A nanobody against a Nostocales response regulatory domain

The starting design is a nanobody that sits against a mostly helical face of its target, a response regulatory domain-containing protein from Nostocales.

Target: MKYKNLEKAKAIIADNEGNNQLCLTFALEQEGWEVSQVQEGQETIEKVLEWRPDLLILDYHMLELTKVDISQLLPLHGIKPAVLLISSDSDLEKIASCFAIAYYLYKPFDIAEFLKTINSAYENYLNWRRYSQAVCQ

Starting binder: DVQLVESGGGVVQPGGSLRLSCVASGYAVSRLFVGWYRQAPGKEREKVAHITSRGDTGYADSAKGRFTISRDESKNTVYLQMNSLRPEDTAAYYCRAFNADSSKAYWGQGTLVTVSS

Folding the sequences together gives this model.
């Protein structure tokens, strides 16, 4: 008996390029994720705060368009999703460090690389959730 | 289809207070993300405060400690209480609602706030 009453984990893909979103959405849906797509910076923040995803895949250009420090904003609302930062920017590692984002991928990447990184980010998220729940008990 | 109507703007002296109202129709305000935004002449529009459908609030640094966003579900209305107003708070203030289920956003017409000595 596996996963009999589990709800799908929720993912947001925030990227202003529609073709990239379609490819990544399909890959995540095949892995059992419920996926929502966002193409606007302001809408990204609103959707994250309302939908409270387990995973946020965030293009760096989109992150800049939000004009908010998500590392400060999301914890104030009790939201700590797994975050994957994606970009073609050669400074992506430095950028991820500045936002305290541990998981990132340089564009272009293949689907296998994408899913491997997602699995790592999500496992880290699950471990943190377990720790936080144990401490608050 | 959601309609938003703002009111409560006006002219006030520095240090004064105003309460803005955003009345929603066509959808329950308790199921919407609602935010207040402002735009001063020649400047970009900026977020001031928001309240989620769950009731969680957030504020821009410029508003923290002076402004309070709240919701009255019985009147389908979101308020922005603005205290200790400063000349730099002079702007057109806009209500924005976002329905996360439909991914649709709505804007009100705006209400003008002028803080002058």
């Amino acid at each position: 008996m596996k996963y009999k009453n589990l709800e799908k984990a929720k993912a947001i893909i925030a990227d202003n390029e529609g073709n990239n979103q379609l490819c990544l959405t399909f890959a995540l849906e095949q892995e059992g994720w419920e996926v929502s797509q966002v193409q606007e910076g302001q809408e990204t923040i609103e959707k994250v705060l309302e939908w409270r995803p387990d995973l946020l895949i965030l293009d760096y250009h989109m992150l800049e368009l939000t004009k908010v420090d998500i590392s400060q904003l999301l914890p104030l609302h009790g939201i700590k999703p797994a975050v994957l930062l994606i970009s073609s920017d050669s400074d992506l590692e430095k950028i991820a460090s500045c936002f305290a984002i541990a998981y990132y991928l340089y564009k272009p990447f293949d689907i296998a690389e994408f899913l491997k990184t997602i699995n790592s980010a999500y496992e880290n998220y699950l471990n943190w959730r377990r720790y936080s729940q144990a401490v608050c008990q | 289809d959601v309609q938003l109507v703002e009111s409560g703007g006006g002219v006030v002296q520095p240090g004064g207070s105003l309460r803005l109202s955003c009345v929603a129709s066509g959808y329950a305000v308790s199921r919407l993300f609602v935010g207040w935004y402002r735009q001063a002449p020649g400047k970009e529009r900026e977020k001031v405060a928001h309240i989620t459908s769950r009731g969680d609030t957030g504020y821009a640094d410029s508003a923290k400690g002076r402004f309070t966003i709240s919701r009255d579900e019985s009147k389908n209305t979101v308020y922005l209480q603005m205290n200790s107003l400063r000349p730099e708070d002079t702007a057109a203030y806009y209500c924005r609602a976002f329905n996360a289920d439909s991914s649709k956003a709505y804007w009100g017409q705006g209400t003008l706030v002028t803080v002058s000595s």

Numbering is sequential along each chain, with no antibody scheme. The binder's F33 in CDR1 lies against target E46, L49 and E50. In CDR2, H50 hydrogen bonds to target H77, and S53 to target E50. In CDR3, R96 pairs with target E46, while F98, A100 and S103 gather around target K47. All structures and outcomes here are computed, and none is confirmed by experiment. Each variant makes swaps in the parent, the best binder so far.

Problem: What happens to binding when the binder carries T to S at position 52?

Solution: Predicted binding deteriorates sharply. T52 only grazes target L49, E50 and H77, yet with serine the binder has no reliable placement. Such light contacts do not explain the loss; perhaps the threonine methyl helps shape CDR2.

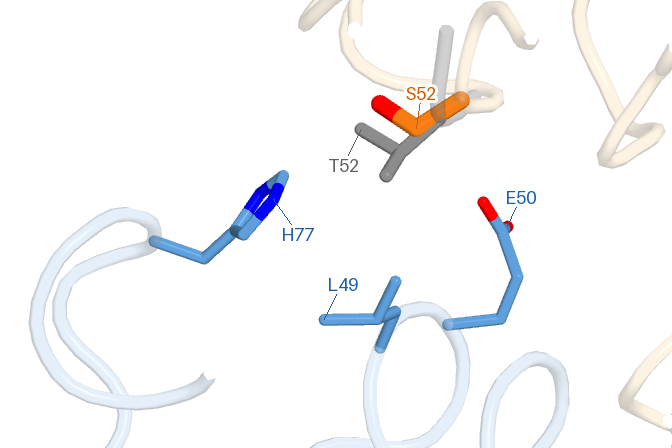
T to S at position 52, with the old side chain gray, the new one orange, and target L49, E50 and H77 blue. Each close-up shows one of several predicted models, with close polar atoms joined by dashes; only those that persist from model to model count as bonds in the text.

Problem: Which direction does affinity move with R to E at position 54?

Solution: Downward, by prediction. Binder R54 rests against target R52 despite their shared positive charge. Glutamate offers the opposite charge but finds no lasting contact, suggesting that arginine's packing outweighs the repulsion.

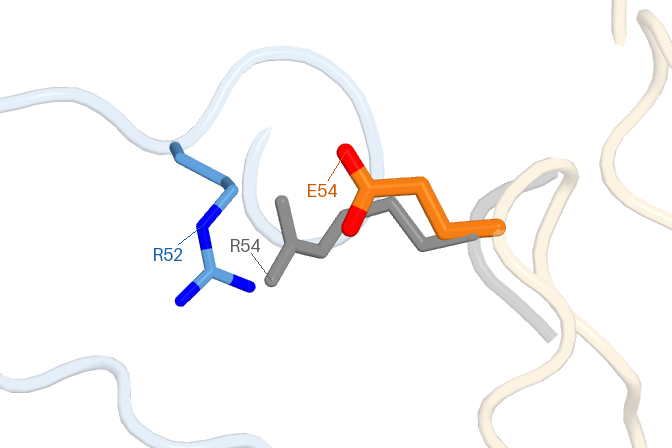
R to E at position 54, beside target R52.

Problem: Do F to P at position 33, T to V at 52, R to H at 96 and S to T at 103 give the target a stronger partner?

Solution: No, a much weaker one is predicted, with no dependable pose. The swaps remove the ring lying on target E46, L49 and E50 and the arginine paired with E46, but no single swap can be blamed.

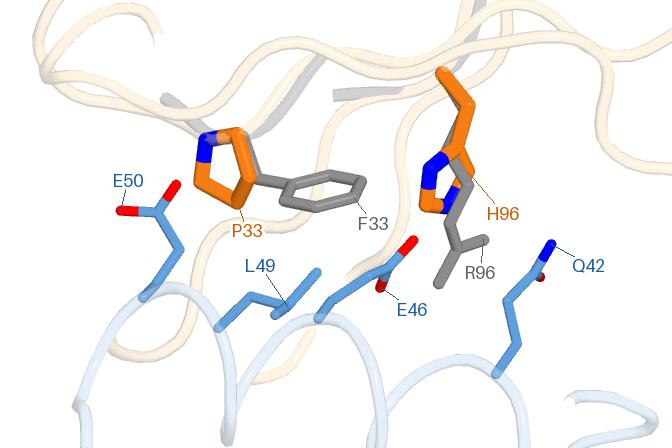
F to P at position 33 and R to H at 96, overlaid on the parent's pose near target Q42, E46, L49 and E50.

Problem: I'm planning to introduce R to L at position 96. What happens to binding?

Solution: Modelled binding decreases greatly. R96 makes a hydrogen bond to target Q42 and a salt bridge to target E46. Leucine's side chain can make neither, which may be why the binder's placement becomes uncertain.

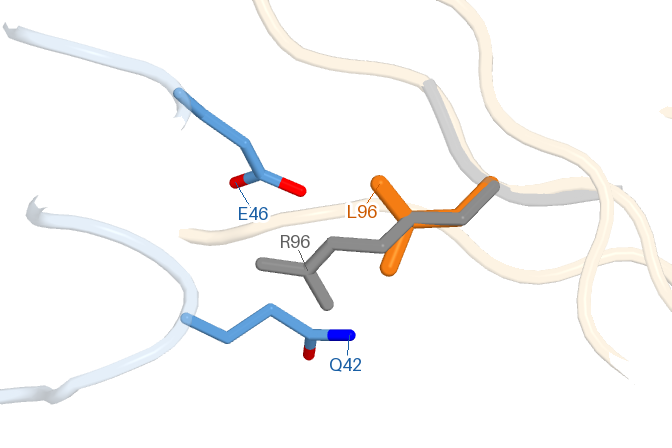
R to L at position 96, overlaid on the parent's pose near target Q42 and E46.

Problem: Estimate whether F to L at position 33, T to S at 52, S to D at 53 and R to S at 96 together improve, impair or maintain binding.

Solution: They are expected to impair it severely, and no clear pose emerges. The swap at 52 is already harmful alone. The set also removes the arginine paired with target E46 and puts an acid where S53 bonds to target E50, so several causes are plausible.

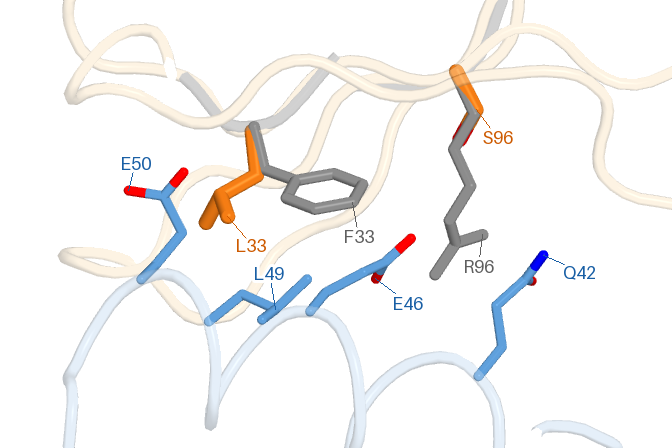
F to L at position 33 and R to S at 96, overlaid on the parent's pose near target Q42, E46, L49 and E50.

Problem: What happens to binding when the binder carries G to L at position 58?

Solution: Predicted binding improves, and this variant becomes the parent. Glycine only brushes target H77, whereas leucine settles against target L76 and H77. Burying this nonpolar surface seems to outweigh losses elsewhere: binder F33 and H50 ease off target L49, and R96 loses its hydrogen bond to target Q42.

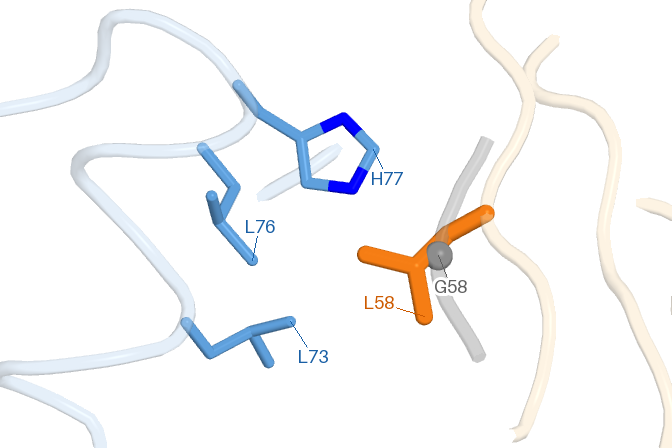
G to L at position 58, with target L73, L76 and H77.

Problem: Which direction does affinity move with S to N at position 103?

Solution: Upward, as computed, and the swap is kept. Serine hydrogen bonds only to target K47. Asparagine retains that bond, packs against the lysine, and adds bonds to target S36 and the backbone of Q37. Its longer amide apparently bridges helix and strand. Binder F33 also regains target L49.

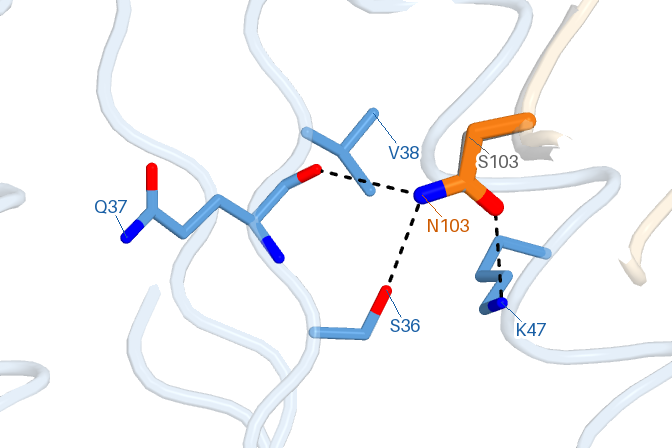
S to N at position 103, with target S36, Q37, V38 and K47.

Problem: Could you check whether A to S at position 100 gives the target a stronger partner?

Solution: No, an equivalent one is predicted, so the parent stays. Serine keeps alanine's backbone bond to target K47 and its contact with target E50, and adds another bond to K47. That gain may merely repay the cost of taking a hydroxyl out of water.

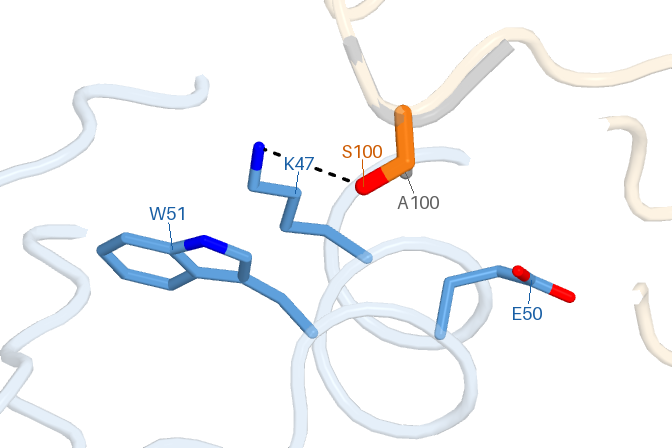
A to S at position 100, with target K47, E50 and W51.

Problem: Suppose I introduce D to E at position 56. What happens to binding?

Solution: Modelled binding stays put, and the parent is unchanged. D56 only skims target H77, while the longer glutamate forms a salt bridge with target R52. Binder R54 also gains bonds to the target backbone. Competition from water may limit what these polar contacts add.

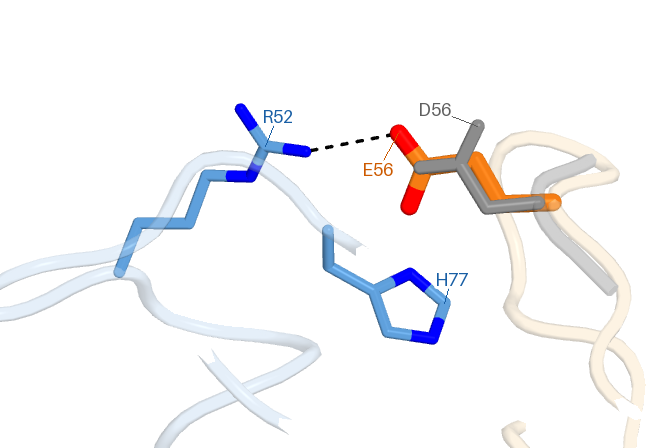
D to E at position 56, with target R52 and H77.

Problem: Estimate whether R to Y at position 96 improves, impairs or maintains binding.

Solution: It is expected to impair binding badly, leaving no trustworthy pose. In this parent, R96 forms salt bridges with both target E43 and E46. Tyrosine offers bulk and a hydroxyl but lacks the positive charge this acidic patch seems to need.

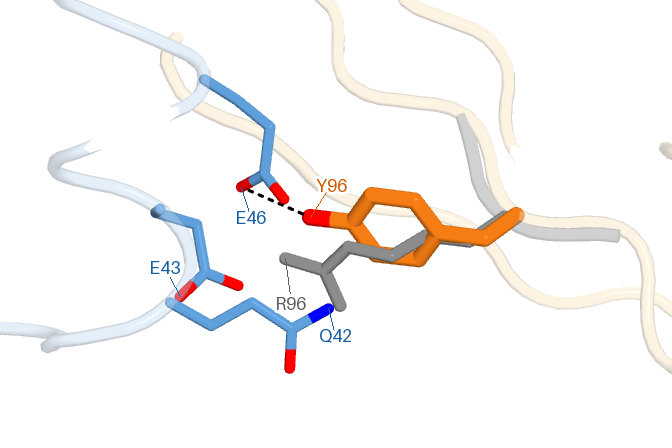
R to Y at position 96, overlaid on the parent's pose near target Q42, E43 and E46.

Problem: What happens to binding when the binder carries F to K at position 98?

Solution: Predicted binding deteriorates steeply, with no settled placement. F98 lies across target E43, E46 and K47. Although these residues are charged, the ring probably covers their hydrocarbon stems. Lysine would do that poorly and might repel K47.

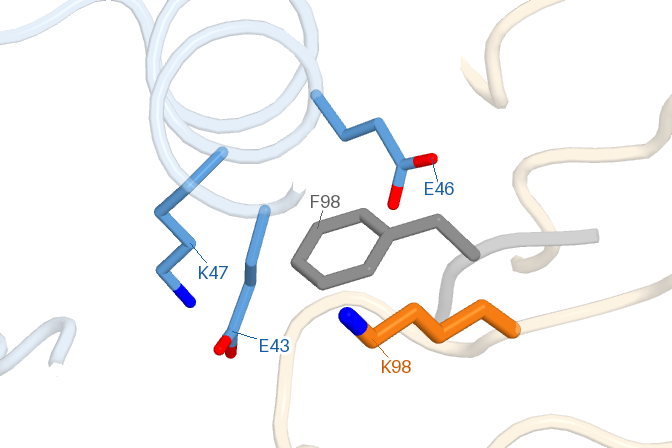
F to K at position 98, with target E43, E46 and K47.

Problem: Which direction does affinity move with A to T at position 28?

Solution: Nowhere; computed affinity stays level and the parent stands. Neither residue at this CDR1 position keeps contact with the target, which fits the neutral result.

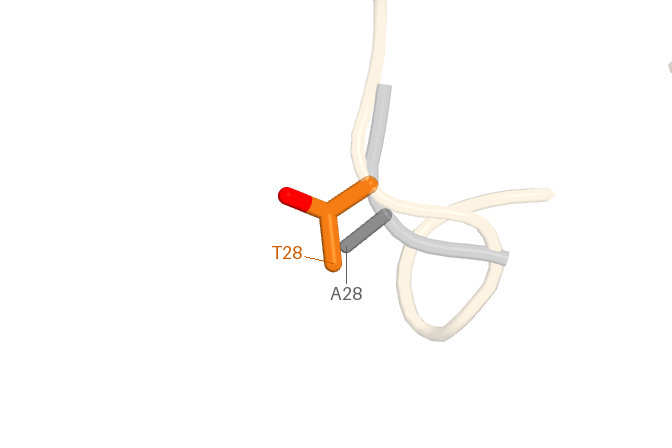
A to T at position 28, with no target residue near enough to draw.

Problem: Do A to T at position 28, F to L at 33, D to E at 56 and A to S at 100 give the target a stronger partner?

Solution: Yes, a stronger one is predicted, and all four swaps carry forward. L33 covers target E46, L49 and E50 as phenylalanine does, E56 pairs with target R52, and S100 adds a bond to target K47. T28 stays out of contact, while binder R54 gains bonds to the backbone of target L49 and E50. Three of the swaps are neutral alone and L33 is not tested alone, so the gain could come from leucine or from the combination.

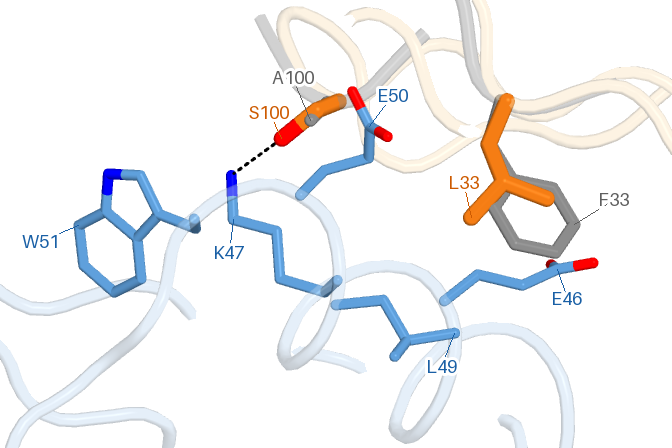
F to L at position 33 and A to S at 100, with target E46, K47, L49, E50 and W51.

Problem: I'm planning L to V at position 58, R to D at 96, S to G at 100 and N to V at 103. What happens to binding?

Solution: Modelled binding decreases drastically, and the pose is unresolved. Aspartate would face the like charges of target E43 and E46, the side-chain bonds to target S36 and K47 cannot form, and valine has less reach toward target L73 and L76. Their separate costs are unknown.

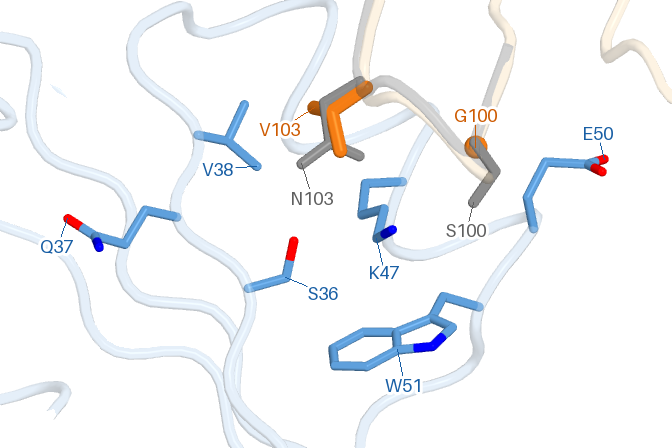
N to V at position 103 and S to G at 100, overlaid on the parent's pose near target S36, Q37, K47 and E50.

Problem: Estimate the effect of S to R at position 53, L to F at 58, R to H at 96 and S to P at 100.

Solution: They are expected to impair binding heavily, with no convincing pose. Losing the arginine that bridges target E43 and E46 may suffice. Added bulk near target E50 and L76, or a proline constraining CDR3, could also contribute.

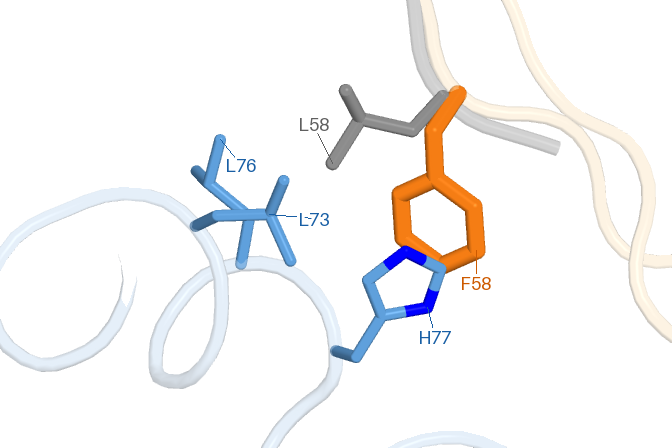
L to F at position 58, overlaid on the parent's pose near target L73, L76 and H77.

Problem: What happens to binding when the current parent carries R to L at position 96?

Solution: Predicted binding again deteriorates sharply. The salt bridges to target E43 and E46 vanish, and the binder takes a different pose with L96 against target F26. The contacts gained elsewhere apparently cannot replace the arginine.

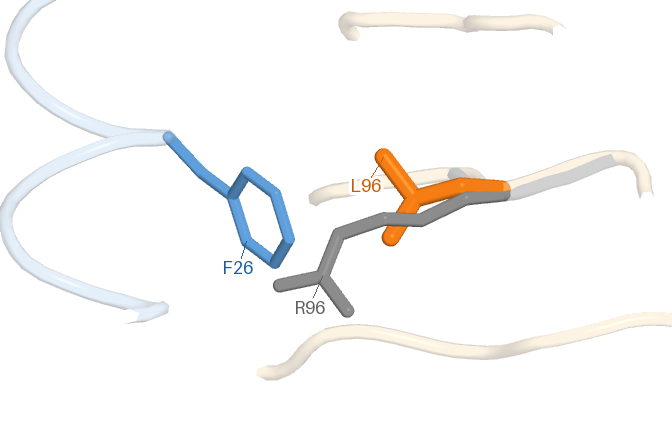
R to L at position 96, with the parent overlaid on the new pose near target F26.

The best design carries A to T at position 28, F to L at 33, D to E at 56, G to L at 58, A to S at 100 and S to N at 103. It is predicted to bind far better than the start, with a confidently modelled interface.

Final binder: DVQLVESGGGVVQPGGSLRLSCVASGYTVSRLLVGWYRQAPGKEREKVAHITSRGETLYADSAKGRFTISRDESKNTVYLQMNSLRPEDTAAYYCRAFNSDSNKAYWGQGTLVTVSS

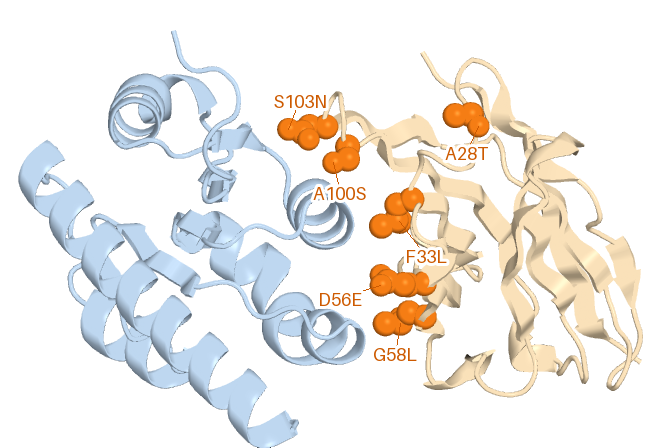
The final complex, with the target pale blue, the binder pale orange and the changed side chains as orange spheres.

Against this target, the predictions favor a binder with arginine at 96 for the acidic pair E43 and E46, and phenylalanine at 98 lying along the same helix. They favor leucine at 58 on target L73, L76 and H77, and asparagine at 103 linking target K47 to the neighboring strand. Threonine at 52 and arginine at 54 are worth keeping. Position 33 accommodates nonpolar phenylalanine or leucine, while E56 and S100 accompany a gain only in combination. The predictions argue against replacing binder R96, trimming T52 to serine, or choosing glutamate at 54 or lysine at 98 simply because an opposite charge lies nearby.